# Binding a helix-turn-helix regulator: side chains at a mixed surface

A site that mixes oily and charged side chains poses a chemical problem. A binder gains from covering the oily groups, but any polar group it covers loses its water and needs a new partner. The target here, a helix-turn-helix transcriptional regulator from Pseudoalteromonas, offers such a surface to a 94-residue minibinder. All structures and binding effects below are computed rather than measured, and may be mistaken.

Target sequence: MNINKDLLGIISTSKGAASIVKRKLDKKGINSSIAAHKIGVNPSTLSRFFNGSDLSISLAAKLSHHFGFDVETLFNLEAQKKAHAAKKLNID

Starting binder: SYKKFMDKLIEIAEKYGPKKRRELLMKAIIKEMKKKVPGASKKQLKEYGKIFLRSFLQLAEIQQPDTPEEKEAFKKKMRKVYKIIMKSLKEAAQ

The predicted pose of the binder on its target:
């Protein structure tokens, strides 16, 4: 049985880590400027992340520490978004 | 039984921070797997437990279930994950 293929059909997403983080902060009423100050990053760093910049190890740790995100999950979501984007470029 | 198991996992995920959450979730998952597949080895429990934990946390972050209706939808989708993983664990343990 190909357990990974079956599971990917259920749990995968192309949204990525940034979309998931932003959605949770929006539900909490925390705008990106407030979030950046709370976690100790330049507002532009967080803004670039929400606009497509890669998730750094440091940013992931700060999001986990201050907002409770699971670091492994954030990187898995990032990898799935990148894999999806790469597949679109290489279809042909 | 599945409902009680999943309600416990959701409670842990809501109550604890990321490190403690992972520890407690893994313990609860392994306990469920031992109960349902008593012949599974320690290595098999760890391997399949990690797969289930990763799937649970990822779907929870994707869906971010808050309302009772959203939690029921989450548990329904996780039942598909549970069936796949438990079937594979049972086959591996034979």
């Amino acid at each position: 049985m190909n357990i990974n293929k079956d599971l990917l059909g259920i749990i995968s997403t192309s949204k990525g880590a940034a979309s998931i983080v932003k959605r949770k902060l929006d539900k909490k009423g925390i705008n990106s400027s407030i979030a950046a100050h709370k976690i100790g990053v330049n507002p532009s760093t967080l803004s670039r992340f929400f606009n497509g910049s890669d998730l750094s190890i440091s940013l992931a740790a700060k999001l986990s520490h201050h907002f409770g995100f699971d670091v492994e999950t954030l990187f898995n979501l990032e990898a799935q978004k990148k894999a999806h984007a790469a597949k679109k470029l290489n279809i042909d | 039984s599945y409902k009680k198991f999943m309600d416990k996992l959701i409670e842990i995920a809501e109550k604890y921070g990321p490190k403690k959450r992972r520890e407690l979730l893994m313990k609860a998952i392994i306990k469920e797997m031992k109960k349902k597949v008593p012949g599974a080895s320690k290595k098999q429990l760890k391997e399949y437990g990690k797969i289930f934990l990763r799937s649970f946390l990822q779907l929870a972050e994707i869906q971010q279930p808050d309302t009772p209706e959203e939690k029921e939808a989450f548990k329904k989708k996780m039942r598909k994950v549970y069936k796949i993983i438990m079937k594979s664990l049972k086959e591996a343990a034979q």

In the starting model, binder helix 2 meets the target around G68, D70 and E72. Helix 3 runs across target I11, T13, T73 and L77, and the following loop reaches target R23, K24 and K27. Helix 4 covers target I3, L7 and I10. Each variant adds one mutation to the current lead, the best design so far.

## Along helix 3

Q63→M, at the end of binder helix 3, is predicted to improve binding. The glutamine's backbone hydrogen-bonds to target R23, whereas the methionine only grazes that residue. The contacts do not explain the gain, although methionine's general liking for helices could contribute. This variant becomes the current lead.

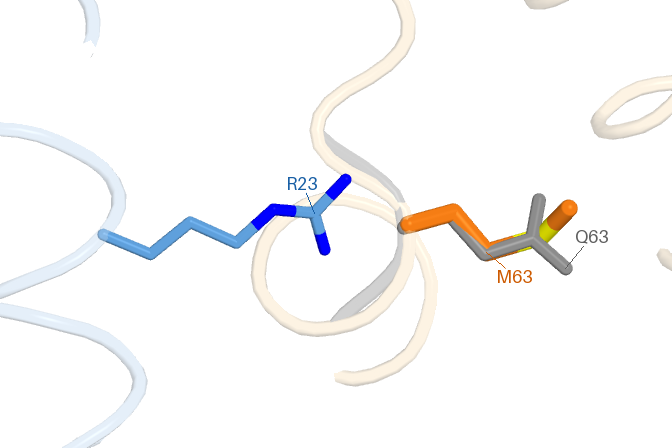
Q63→M beside target R23, with the old side chain in gray, the new one in orange and target residues in blue. Only one of the repeated predictions is pictured each time, with dashes for its possible hydrogen bonds; the text goes by what most predictions agree on, which may be fewer bonds.

With L57→Y, in the middle of helix 3, the modelled interface deteriorates. Leucine only brushes target D70 and T73, while tyrosine packs against both. Binder Q58 picks up target I11, but Q58 and binder I62 both lose target L77. The ring may shift the helix, trading hydrophobic packing for contact with a polar patch. L57 stays.

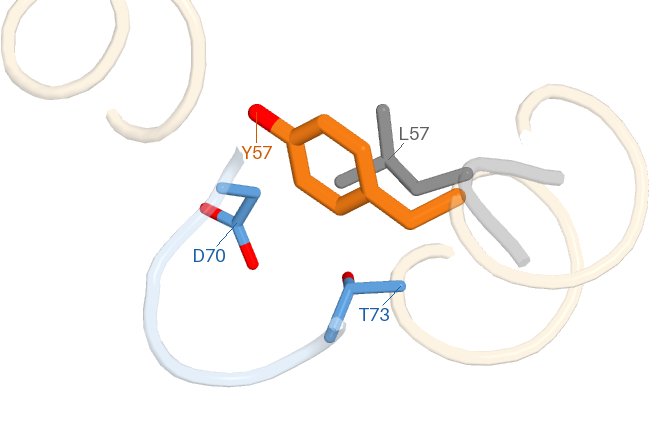
L57→Y with target D70 and T73.

R54→Y, a turn earlier, is predicted to be tolerated, with no clear benefit. Arginine hardly reaches target N76. Tyrosine packs on target I11 and N76 and hydrogen-bonds to Q80, and binder Q58 also gains I11. Binder I51, however, loses target I3, so the changes may cancel. The current lead keeps R54.

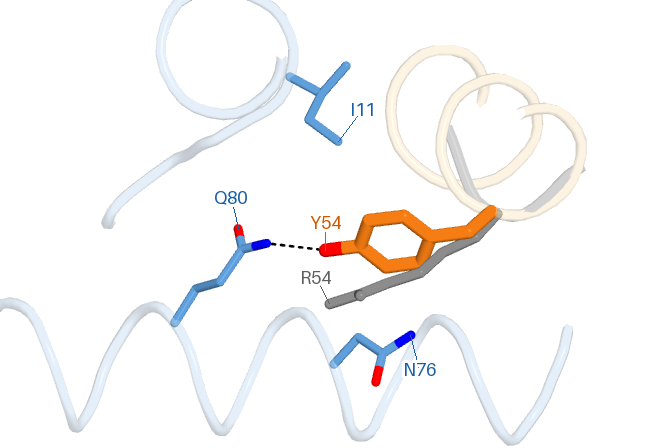
R54→Y with target I11, N76 and Q80.

A60→S brings a predicted gain. Neither residue at this helix 3 position makes steady contact with the target, and the only change elsewhere is that binder I51 loses target M1. Any benefit is presumably indirect, since the contacts offer no reason for it. S60 joins M63 in the current lead.

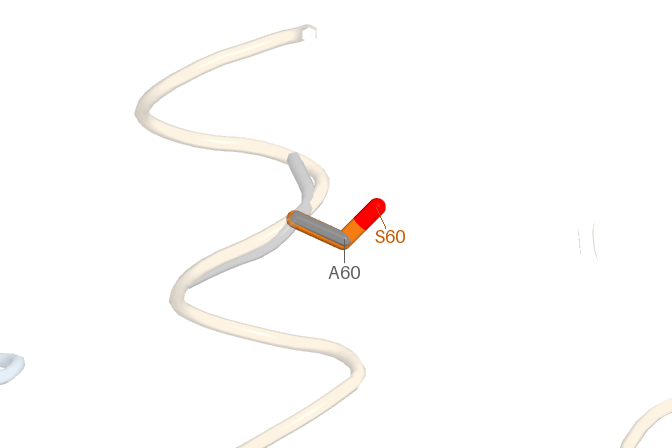
A60→S, with no target residue close enough to be drawn.

The S55→M variant is expected to be a much weaker binder, and is set aside. Serine sits in helix 3 against target I11, while the longer methionine reaches L7 instead. Binder E70 gains a salt bridge to target R23, but helix 2 suffers: binder P18 and R21 lose target G68, and binder R22 loses target D70. A small side chain here probably lets the binder settle close enough to engage both regions.

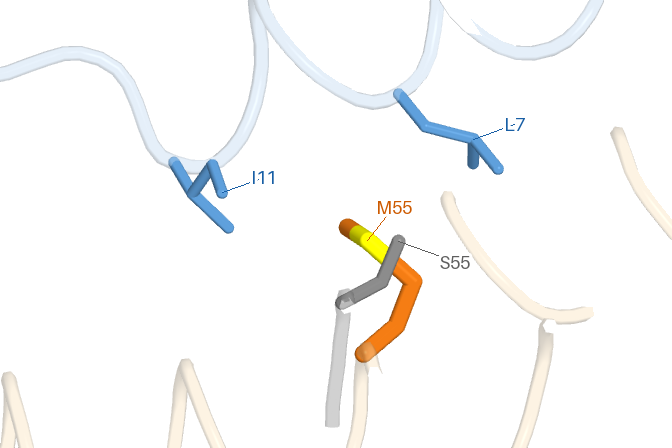
S55→M with target L7 and I11.

I62→V, near the end of helix 3, leaves predicted binding about the same. Isoleucine packs on target T13 and L77, whereas valine, one carbon smaller, packs on I20. Both keep a backbone hydrogen bond to target R23. A compact branched side chain appears to find suitable packing either way, and I62 is retained.

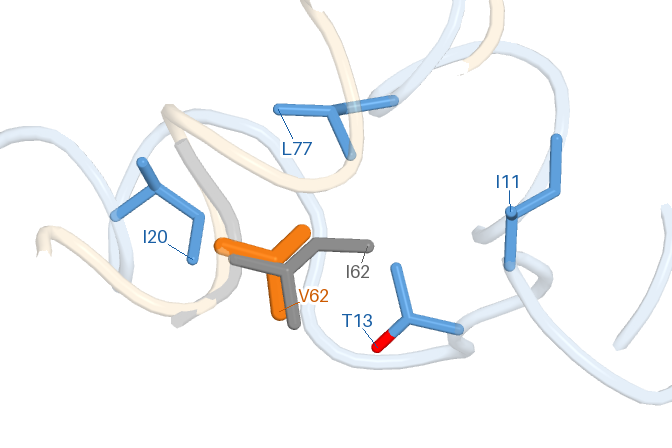
I62→V with target I11, T13, I20 and L77.

L57→T causes a large predicted loss, so leucine remains. Threonine packs on target D70, which leucine scarcely touches. Binder Q58 gains target T73 and binder E70 pairs with target K27, but binder R22 stops packing on target E72 and binder E61 loses its salt bridge to target K24. Such scattered changes suggest that position 57 influences how the whole helix sits.

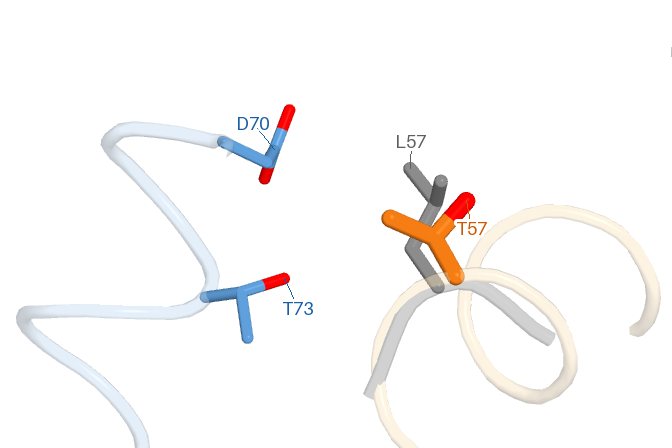
L57→T with target D70 and T73.

## Helix 4 and the core of the interface

For K77→L, in binder helix 4, the modelled interface neither improves nor deteriorates. Lysine packs on target I10, as its long carbon chain allows, while leucine makes only glancing contact. A more hydrophobic residue seems to offer little if it does not reach the surface. K77 stays.

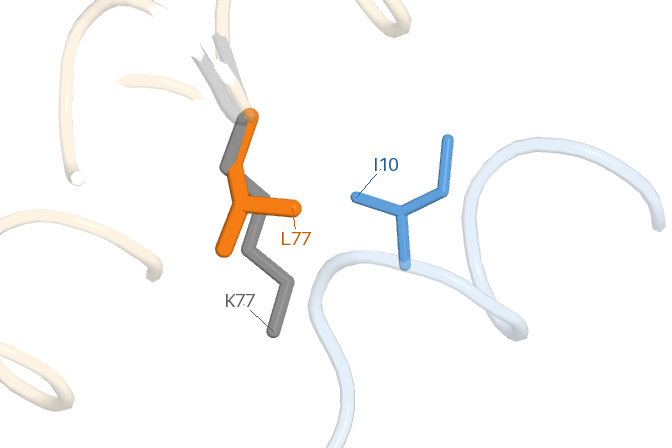
K77→L beside target I10.

Back in helix 3, L57→W is predicted to be severely damaging and is dropped. Leucine lies at the fringe of target D70 and T73, but with tryptophan the model finds no reliable placement for the binder, so no new contacts can be read. The bulky indole may simply not fit.

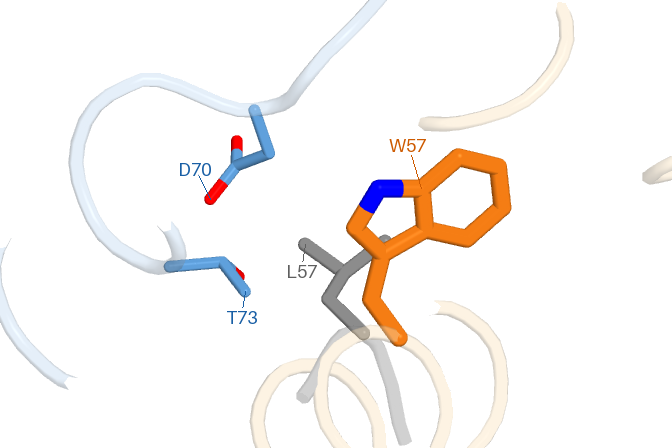
L57→W with target D70 and T73.

I62→R is predicted to impair binding greatly. Arginine keeps isoleucine's packing on target T13 and backbone bond to R23, and adds hydrogen bonds to the backbones of target I10, I11 and S12. Binder R22 also gains packing on target D70. Yet position 62 loses target L77, and the new bonds probably cannot repay the cost of fitting a long, charged group into a largely nonpolar space. I62 remains.

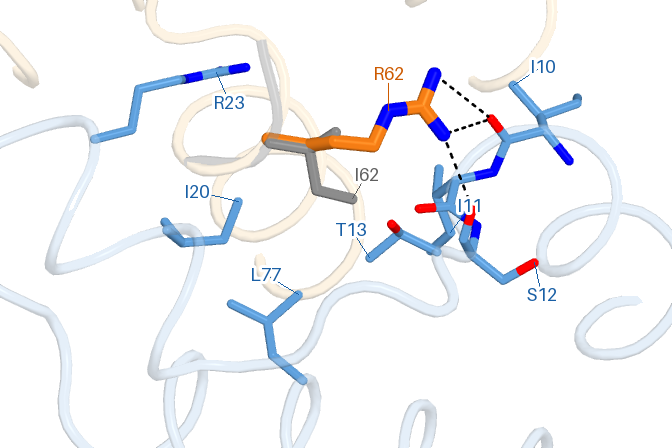
I62→R with target I10, I11, S12, T13, I20, R23 and L77.

With Q58→L, in the middle of helix 3, the modelled interface improves greatly. Glutamine packs on target L77 and hydrogen-bonds to Q80 and the backbone of I11. Leucine gives up those bonds and packs on target N76 and L77, while binder I62 gains target S12. Glutamine's bonds may merely replace those it would make with water, whereas leucine benefits from being buried. L58 enters the current lead.

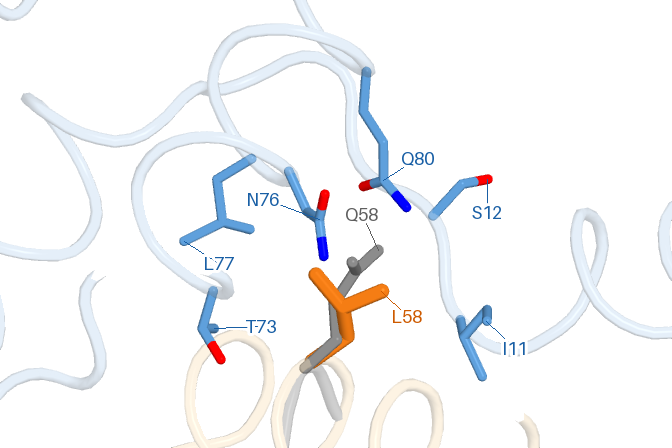
Q58→L with target I11, S12, T73, N76, L77 and Q80.

## The target's loops

R22→F, in binder helix 2, gives a large predicted loss and is not kept. Arginine forms salt bridges with target D70 and E72 and packs on E72, while phenylalanine makes no lasting contact. Binder R54 takes over those interactions, but binder S55 loses target I11 and binder L58 loses target N76. The acidic pair seems to need a positive partner, and supplying it from helix 3 may pull that helix out of place.

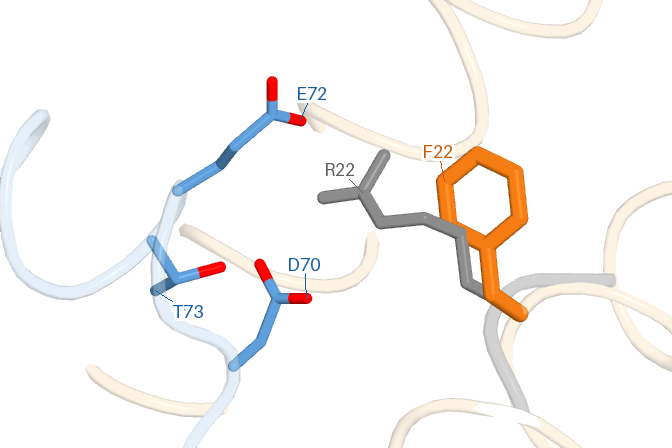
R22→F with target D70, E72 and T73.

The I62→Y variant is expected to be a far weaker binder than the current lead, which stands. Isoleucine now packs on target I11, S12, T13 and L77. Tyrosine keeps T13 and the backbone bond to R23, but otherwise touches target K15. Binder Y48 and I85 gain target I3, while binder I84 loses it and binder L59 loses target I11. Taken with valine and arginine, this suggests a space suited to compact aliphatic side chains.

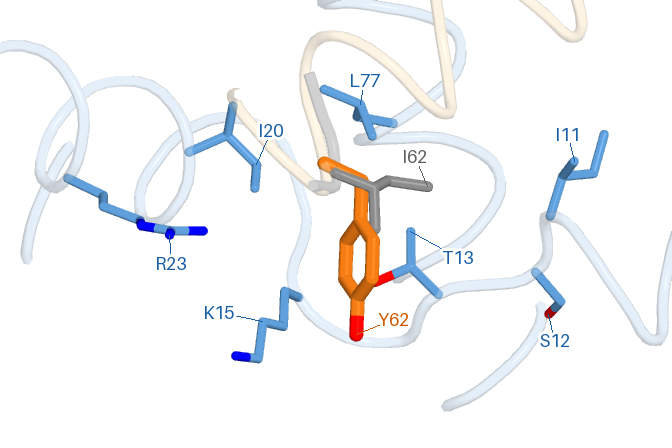
I62→Y with target I11, S12, T13, K15, I20, R23 and L77.

R21→Y, in helix 2, is predicted to be highly damaging. Arginine hydrogen-bonds to the backbone of target G68, while tyrosine merely skims G68 and D70. Binder P18 gains target D70, but binder R22 loses its packing on target E72. A flexible hydrogen-bond donor probably suits this exposed backbone better than a rigid ring does. R21 is retained.

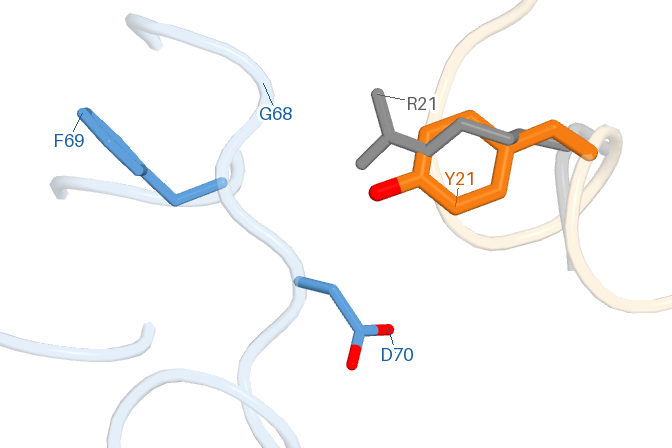
R21→Y with target G68, F69 and D70.

## Where helices 3 and 4 meet the target

K77→E makes little difference to predicted binding and is not adopted. Glutamate barely reaches target I10, on which lysine packs. Binder L59 also loses target I11, and binder I62 loses target L77. With positive, neutral and negative residues faring alike, charge appears unimportant at this helix 4 position.

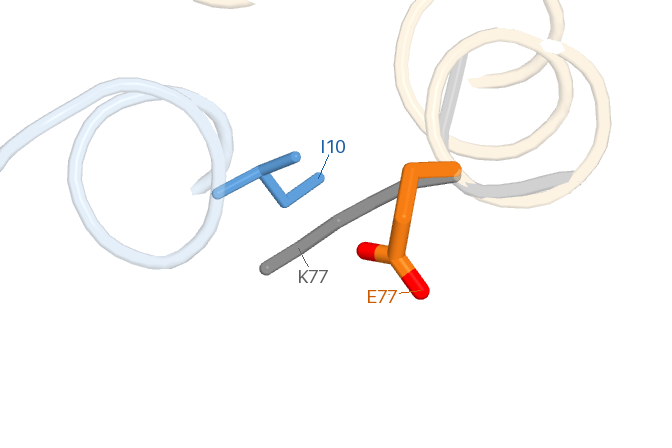
K77→E beside target I10.

With L57→I, the modelled interface deteriorates sharply, and leucine stays. Isoleucine packs on target D70 and T73, which leucine only brushes, and binder L58 loses target N76. The two residues are isomers, so size alone cannot be the cause. Tyrosine, threonine and isoleucine all press more closely on D70, and leucine's shape may let helix 3 sit without crowding that carboxylate.

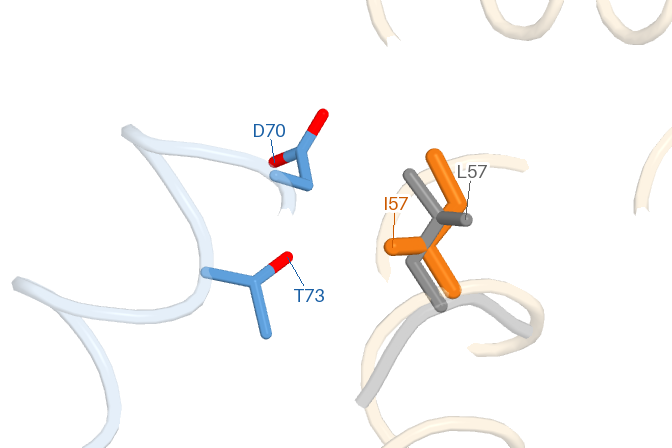
L57→I with target D70 and T73.

V81→M, in helix 4, is predicted to impair binding. Methionine keeps valine's packing on target L7 and I10 and extends to I11. Meanwhile binder S55 loses target I11 and binder I62 loses target S12. The longer chain appears to compete with helix 3 for the same surface, so V81 is kept.

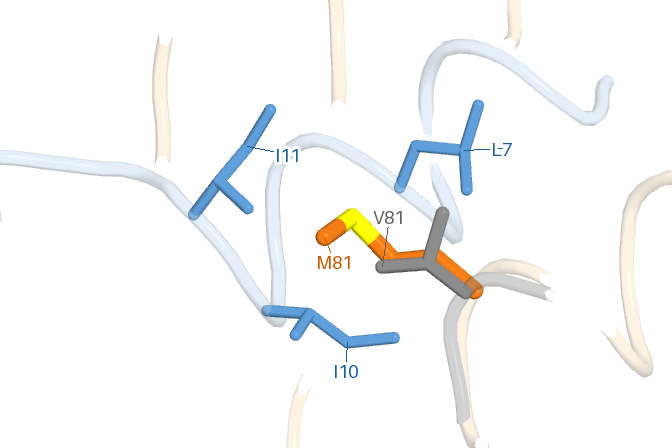
V81→M with target L7, I10 and I11.

## The whole interface

The best design carries Q63→M, A60→S and Q58→L, with the largest predicted gain coming from Q58→L. Its interface is modelled with confidence, and it is expected to be a much stronger binder than the starting design.

Final binder: SYKKFMDKLIEIAEKYGPKKRRELLMKAIIKEMKKKVPGASKKQLKEYGKIFLRSFLLLSEIMQPDTPEEKEAFKKKMRKVYKIIMKSLKEAAQ

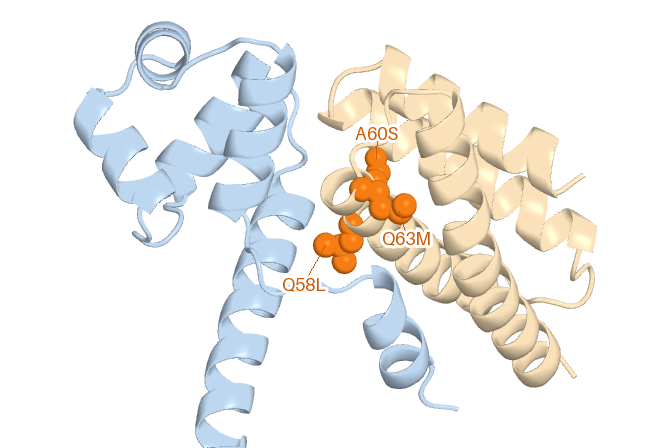
The final complex, with the target in pale blue, the binder in pale orange and the side chains that differ from the start as orange spheres.

The predictions favor a closely fitted hydrophobic centre: leucine at binder position 58 against target N76 and L77, isoleucine or valine at 62, and a small residue at 55, which joins L59 against target I11. In helix 4, V81 is preferred to methionine, and together with I84 and I85 it covers the target's I3, L7 and I10 patch.

Around that centre, the models favor complementary polar groups. Binder R21 bonds to the backbone of target G68, and binder R22 pairs with target D70 and E72. Binder E61, Q64 and D66 meet the target's basic R23, K24 and K27, although these positions are not varied here. Leucine is favored at 57 despite its slight contact, M63 and S60 are favored for unclear reasons, and positions 54 and 77 tolerate the changes tried.

The predictions argue against aromatic rings at 21, 22, 57 and 62, β-branched residues at 57, arginine at 62, and longer side chains at 55 and 81. An added contact deserves little weight if it displaces the packing of its neighbours.